Side-chain substitutions in a minibinder for a DUF1071 protein

The target is a DUF1071 domain-containing protein from an Acidobacteriota bacterium.

Target sequence: MMTQAATETETTENQINETKTDLRSIREIVKDLSKPIAQKHLRKRRQGGKEITYLAWHDAVKYLDHFAPGWCYEIRSIDSVAGKLILTVRLSIPSLEGVIYREATGQEDEDLESYGNSSSNAESMALRRAAAKFGLGLSLYDQNK

Starting binder sequence: MSPEERRRYLRRARRWFRIARYNAREFRKARAAGRAFEAWAYRQRARFFGRAARKNVQVVLSS

Here is the predicted structure of the unmutated complex.
């Protein structure tokens, strides 16, 4: 079933002639996403006496908007295993090589509060992990060891 | 299917319908506040959890 993609392609084809001159190779996009995160976007928190440096979800979205224009994500599957809600997210980035995607999972206690927080938390984890597969935030891993 | 299996599918469907309703409410709030990305994300989750919940009910009905 390629109806949605075909519809997007048809509408976008009239605009793609303009935007294809702006597309970049996936290698270049990943290179940019892998750059050290600007200090103004880094957050710090104390967890058990340790200071953790991290990239907040909304700042990750800003980086994707800037370096990977046209990016999107979608939920691919939901499962319940041992009391955990597990979501699989696909992050897609348009490039000269076509739309390239990476998938990752996120999880949260299914019974957390009103159930709504569990879906948001699991999705956020999955999307951040998928973005890391495109290089985003990997320098923070080296900093935090 | 066994009565135990039927109950498991229906409990999961109820949980996922609750999640869908929560996200639908948050979608409406985010849309009203002009928070386009948050609204889009809430809507996507509401739709997906709603479909997944209905699929669990359908398994019971088709068994």
């Amino acid at each position: 079933m390629m109806t949605q993609a075909a519809t997007e392609t048809e509408t976008t084809e009239n605009q793609i002639n303009e935007t294809k001159t702006d597309l970049r190779s996936i290698r270049e996009i990943v290179k940019d996403l892998s750059k050290p995160i600007a200090q103004k976007h880094l957050r710090k928190r104390r967890q058990g006496g340790k200071e953790i440096t991290y990239l907040a979800w909304h700042d990750a979205v800003k980086y994707l908007d800037h370096f990977a224009p046209g990016w999107c994500y979608e939920i691919r599957s939901i499962d319940s295993v041992a009391g955990k809600l597990i979501l699989t997210v696909r992050l897609s980035i348009p490039s000269l090589e076509g739309v390239i995607y990476r998938e990752a999972t996120g999880q949260e206690d299914e019974d957390l509060e009103s159930y709504g927080n569990s879906s948001s938390n699991a999705e956020s984890m999955a999307l951040r992990r998928a973005a890391a597969k495109f290089g985003l935030g990997l320098s923070l891993y080296d900093q935090n060891k | 299917m066994s009565p135990e299996e039927r109950r498991r599918y229906l409990r999961r469907a109820r949980r996922w319908f609750r999640i869908a309703r929560y996200n639908a409410r948050e979608f409406r709030k985010a849309r009203a506040a002009g928070r386009a990305f948050e609204a889009w994300a809430y809507r996507q989750r509401a739709r997906f959890f709603g479909r997944a919940a209905r699929k669990n009910v359908q398994v019971v009905l088709s068994s």

All structures and binding outcomes here are computed predictions, not measurements.

The starting binder is the initial reference, the best design so far, on which substitutions are made. W16->L replaces a first-helix tryptophan that lies against the target's I78 and D79 and hydrogen-bonds to its E110. The substitution is predicted to be severely damaging, and the binder can no longer be placed reliably. Leucine probably offers too little surface, and it cannot donate the hydrogen bond.

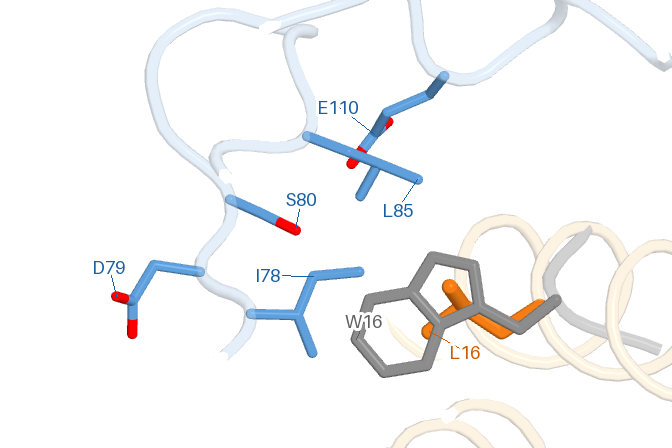
W16->L beside target I78, D79 and E110, with the old side chain gray, the new one orange and target residues blue. Here and below, any dashes link polar atoms that lie close in one sampled model; the description keeps to bonds found in a majority of the models.

F37->A/R45->E/F48->K alters the second helix. F37 touches target W57, V61 and Y73, R45 forms a salt bridge with target E123, and F48 covers target I75 through I78. The combination is predicted to be highly damaging. No dependable complex emerges, perhaps because two rings are lost while an acid now faces an acid.

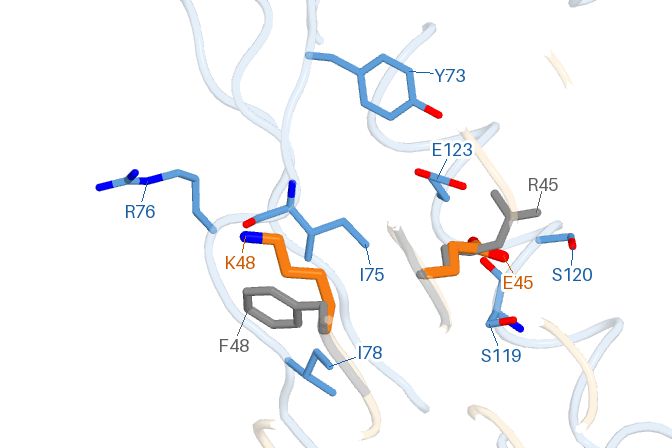
R45->E and F48->K, laid onto the reference pose, near target I75, I78 and E123.

In R18->F/F37->H/W40->Y, the old residues rest on the target's Y115, its W57/V61/Y73 patch and its Y73, respectively. This design is predicted to be advantageous and becomes the reference. F18 has no steady partner, but H37 touches target V61 and hydrogen-bonds to target D65. Y40 still meets target Y73 and adds a bond to its backbone, while the binder's Q44 gains contact with target E74 and I75. The new polar bonds may explain the gain, though no substitution is tested alone.

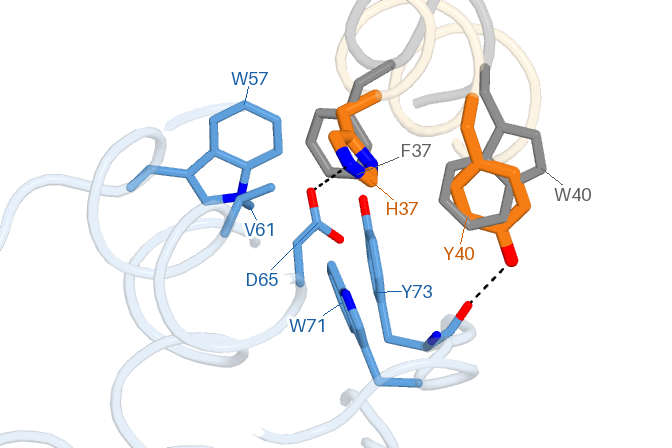
F37->H and W40->Y with target V61, D65 and Y73.

Y40->F/A41->S/F49->Q changes the tyrosine bonded to target Y73, an alanine grazing target Y73 and E123, and a phenylalanine nestled among target I78, L85, L87 and S119. Together they are predicted to be very damaging, leaving the binder's position uncertain. Losing the hydroxyl and putting an amide on a largely nonpolar patch could both contribute.

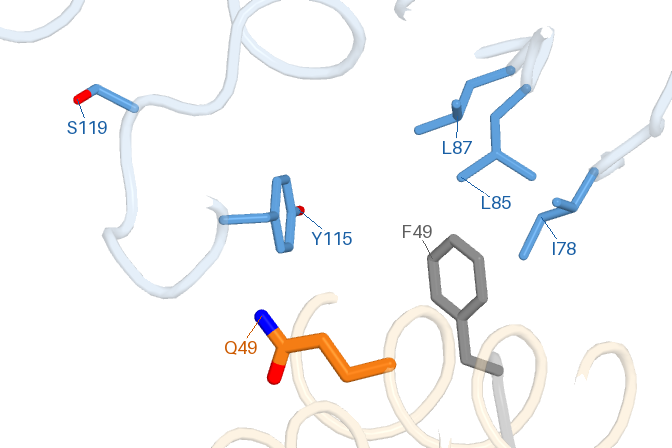
F49->Q among target I78, L85, L87 and S119.

V59->A trims a second-helix residue that has no lasting contact with the target. It is predicted to be damaging. Alanine makes no steady contact either, so the interface does not explain the result.

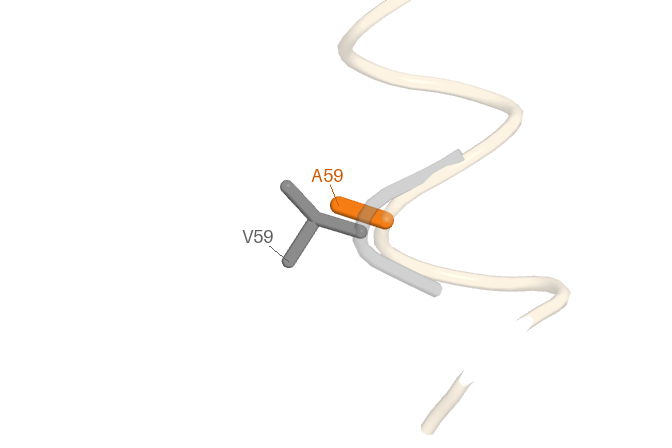
V59->A, with no target residue near enough to draw.

W16->N puts a small amide in place of the indole that meets target I78 and E110. The predicted effect is strongly damaging, with no reliable binding mode. Asparagine can donate a hydrogen bond, but presumably lacks the reach and breadth to serve both partners.

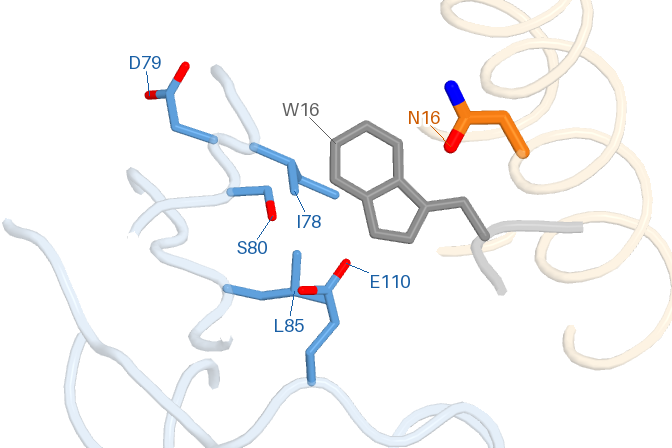
W16->N near target I78, L85 and E110.

The binder's E38, which leans on target W57 and hydrogen-bonds to target H58, is changed by E38->L. This is predicted to be severely damaging, and the complex becomes ill defined. Leucine could cover an aromatic ring but cannot bond to histidine, suggesting that the polar contact matters.

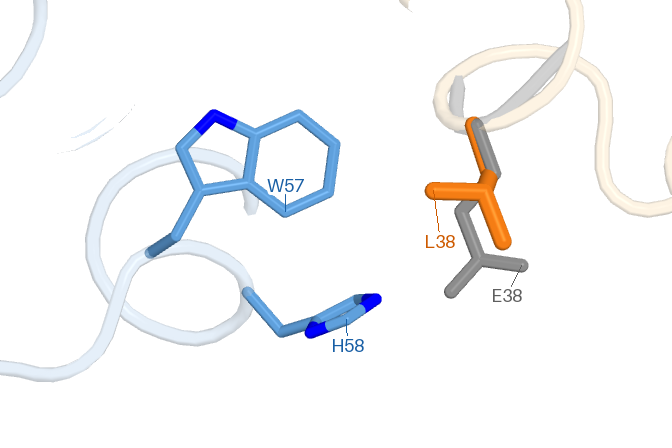
E38->L, laid onto the reference pose, beside target W57 and H58.

R15->P replaces a first-helix arginine that forms a salt bridge with target E110. Proline is predicted to be highly damaging here, and no clear placement survives. It removes the charge and may also distort the helix, since it has no backbone NH.

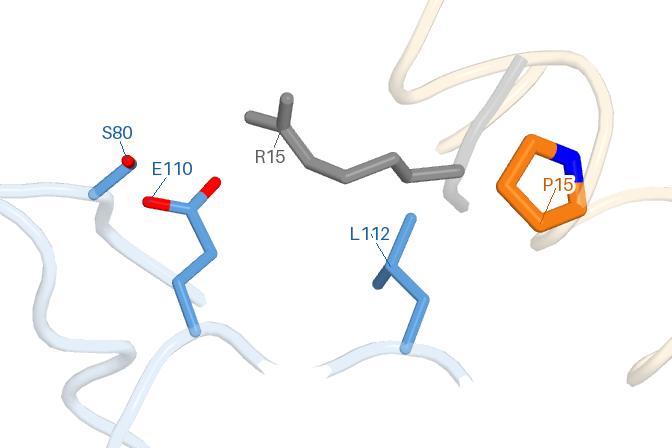
R15->P with target S80, E110 and L112.

Y40->I exchanges the ring that touches target Y73 and bonds to its backbone for a branched aliphatic group. The exchange is predicted to be very damaging. The binder's placement becomes uncertain, plausibly because isoleucine supplies neither an aromatic face nor a hydroxyl.

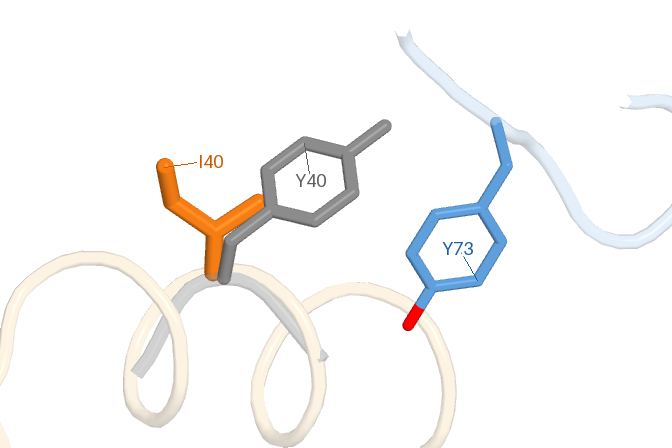
Y40->I, laid onto the reference pose, next to target Y73.

H37->R/E38->T/Q44->M changes three hydrogen-bonding residues, whose respective target partners are D65, H58 and the backbone of Y73 and I75. The set is predicted to be strongly damaging and yields no trustworthy complex. Methionine cannot reproduce the amide's bonds and threonine may be too short, although their shares cannot be separated from arginine's.

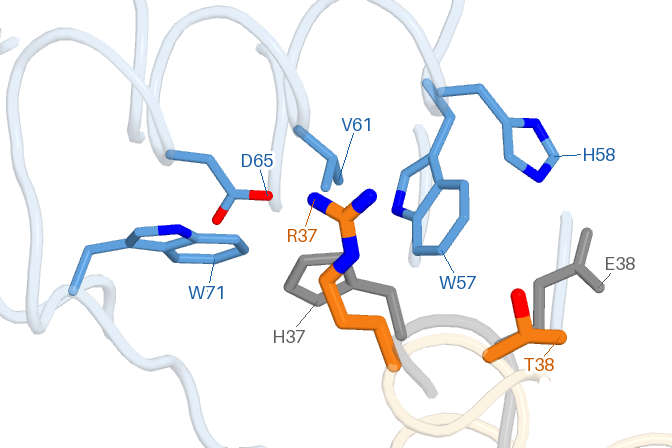
H37->R and E38->T, laid onto the reference pose, near target W57, H58 and D65.

A41->F/Q44->K/R45->N involves the lightly touching alanine, the glutamine bonded to the target's strand, and the arginine held by target S120 and E123. It is predicted to be severely damaging. The binder sits differently, with F41 on target C72 and E74, K44 in a salt bridge with that E74, and N45 bonded to the backbone of target Y73. These contacts apparently do not repay the loss of the original arrangement.

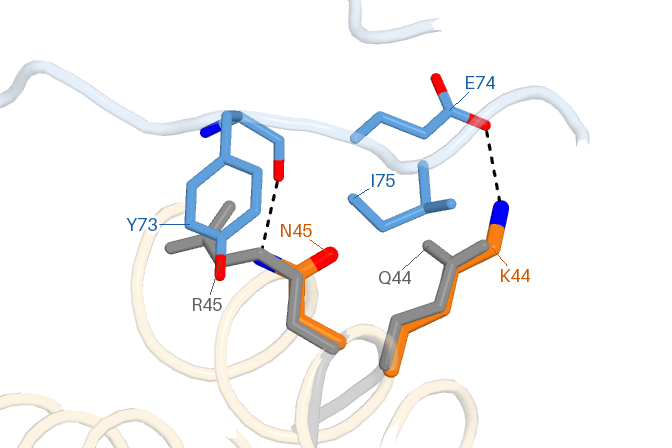
R45->N and Q44->K with target Y73, E74 and I75, the reference binder laid onto this design's pose.

I19->V removes one carbon from a first-helix residue that only brushes target S119. The prediction is that this is highly damaging. Valine still grazes target S119, and Y115 as well, so the contacts leave the size of the loss unexplained.

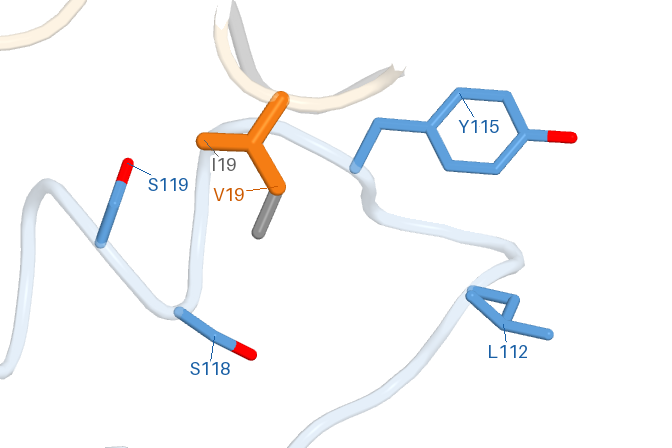
I19->V near target Y115, S118 and S119.

R15->I/Y40->V/F49->L places aliphatic side chains at positions facing target E110, Y73 and the I78/L85/L87 patch. The design is predicted to be very damaging, with no settled position on the target. Removing a salt bridge, a backbone bond and aromatic surface together offers several possible causes.

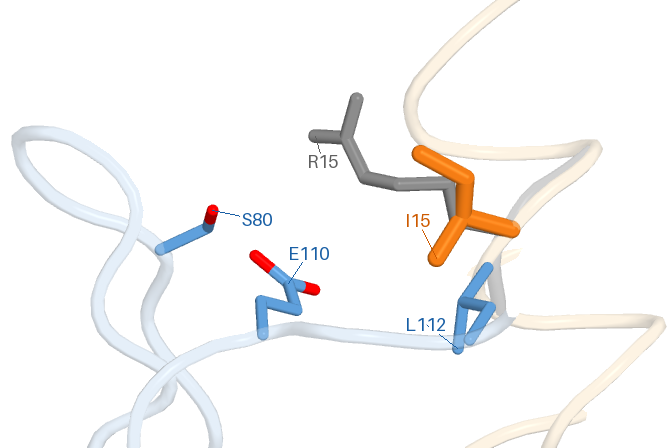
R15->I, laid onto the reference pose, with target S80, E110 and L112.

R15->F sets an aromatic ring where arginine pairs with target E110. This is predicted to be strongly damaging, and the binding mode is unresolved. Phenylalanine fits a helix far better than proline does, so the missing charge is the likelier shared cause.

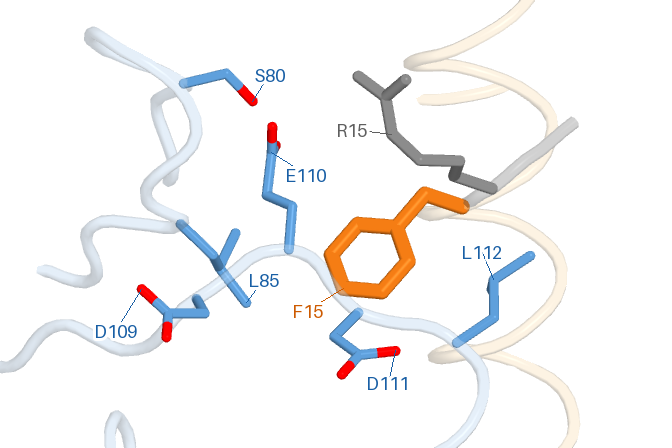
R15->F beside target D109, E110 and D111.

Q44->I replaces the second-helix amide that lies along target E74 and I75 and bonds to the backbone of target Y73 and I75. The change is predicted to be highly damaging, and the binder cannot be located with confidence. An exposed strand backbone probably needs polar partners, which isoleucine cannot supply.

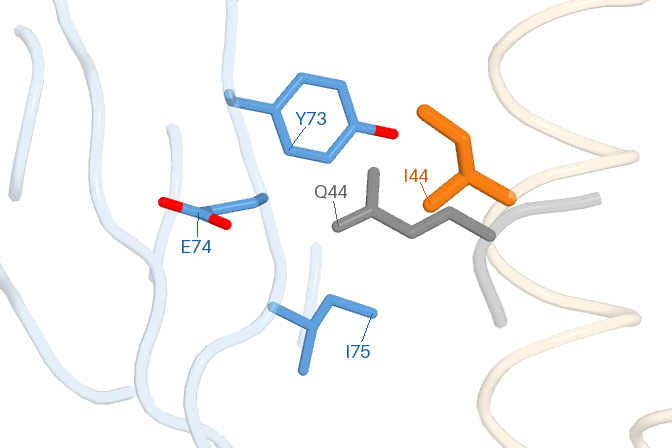
Q44->I alongside target Y73, E74 and I75.

W16->F offers a smaller aromatic ring where tryptophan touches target I78 and bonds to target E110. It is predicted to be severely damaging, leaving no credible placement. With the leucine and asparagine results, this suggests that the site favors both the indole's size and its NH donor.

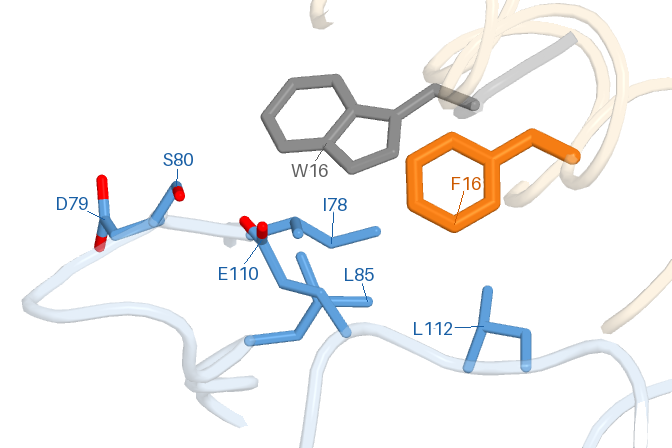
W16->F near target I78, L85 and E110.

Y22->R replaces a first-helix ring that lies over the target's loop residue G116. The substitution is predicted to be very damaging, without a dependable complex. Glycine leaves its backbone accessible, and a flat ring may cover it better than a flexible, charged chain.

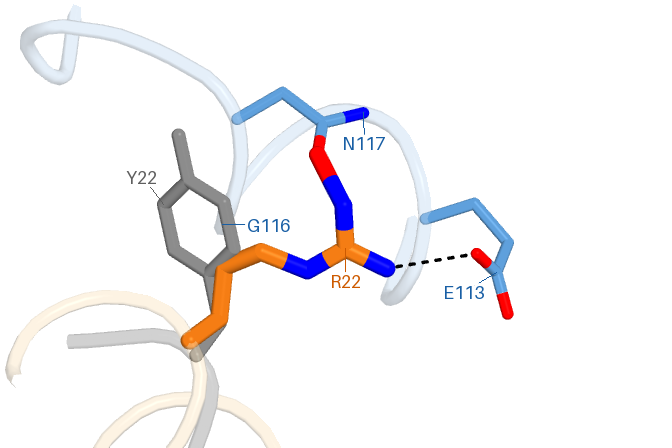
Y22->R with target E113, G116 and N117.

F18->W/A41->I/F49->Y enlarges a residue with no steady partner, the alanine near target Y73 and E123, and the ring on the target's I78/L85/L87 patch. The result is predicted to be strongly damaging. The binder shifts: W18 skims target G116, I41 meets target Y73, and Y49 hydrogen-bonds to target S120 and E123. The binder's R12 takes over target E110 as R15 moves to target E108, while its W16 and N23 lose their bonds to target E110 and S119. The added hydroxyl may draw the ring off its nonpolar patch, though bulk at position 41 could also drive the shift.

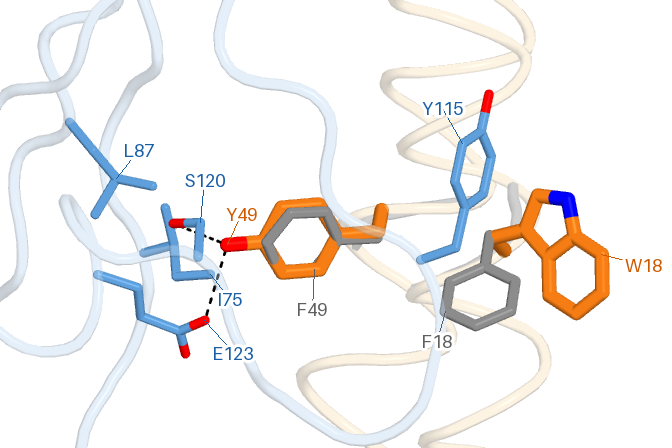
F49->Y and F18->W with target I75, Y115, S120 and E123, the reference binder laid onto this design's pose.

F48->M puts a flexible thioether in place of the ring spanning target I75 through I78. It is predicted to be advantageous, and the design becomes the reference. M48 touches only target I75, while the binder's W16 gains contact with target L85 and its R45 loses the hydrogen bond to target S120. Methionine may let neighboring side chains settle better, although the contacts alone do not establish why.

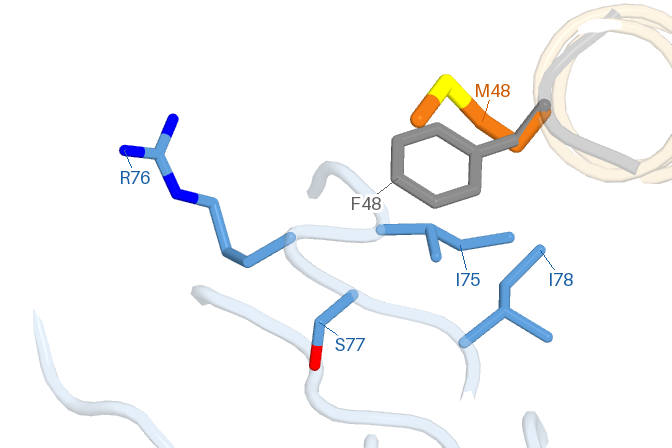
F48->M beside target I75, R76, S77 and I78.

The best design overall carries R18->F/F37->H/W40->Y/F48->M. Relative to the start, this set is predicted to be strongly advantageous, and its interface is modelled with confidence.

Final binder sequence: MSPEERRRYLRRARRWFFIARYNAREFRKARAAGRAHEAYAYRQRARMFGRAARKNVQVVLSS

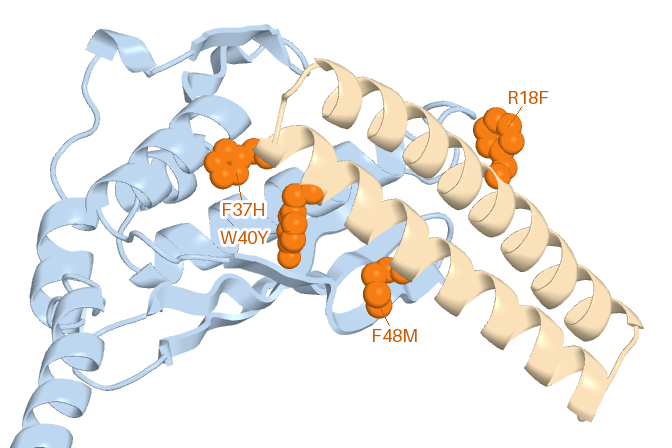
The whole final complex, with the target pale blue, the binder pale orange and the substituted side chains as orange spheres.

On the binder's first helix, the predictions favor arginine at 15 near target E110, tryptophan at 16 to bond to that acid while covering target I78 and L85, and tyrosine at 22 over target Y115 and G116. On the second helix, they favor polar groups with matching partners: H37 for target D65, E38 for target H58, Y40 and Q44 for the backbone of the target's strand, and R45 for target E123. Nonpolar contact comes from methionine at 48 on target I75 and phenylalanine at 49 on target I78, L85 and L87. The preferences at 37, 45 and 49 rest only on combined substitutions.

The predictions disfavor shrinking the binder's W16, replacing its hydrogen-bonding or charge-paired residues with hydrocarbon, and, less certainly, adding polarity at 49. They also favor keeping its I19 and V59, even though these make little or no contact with the target.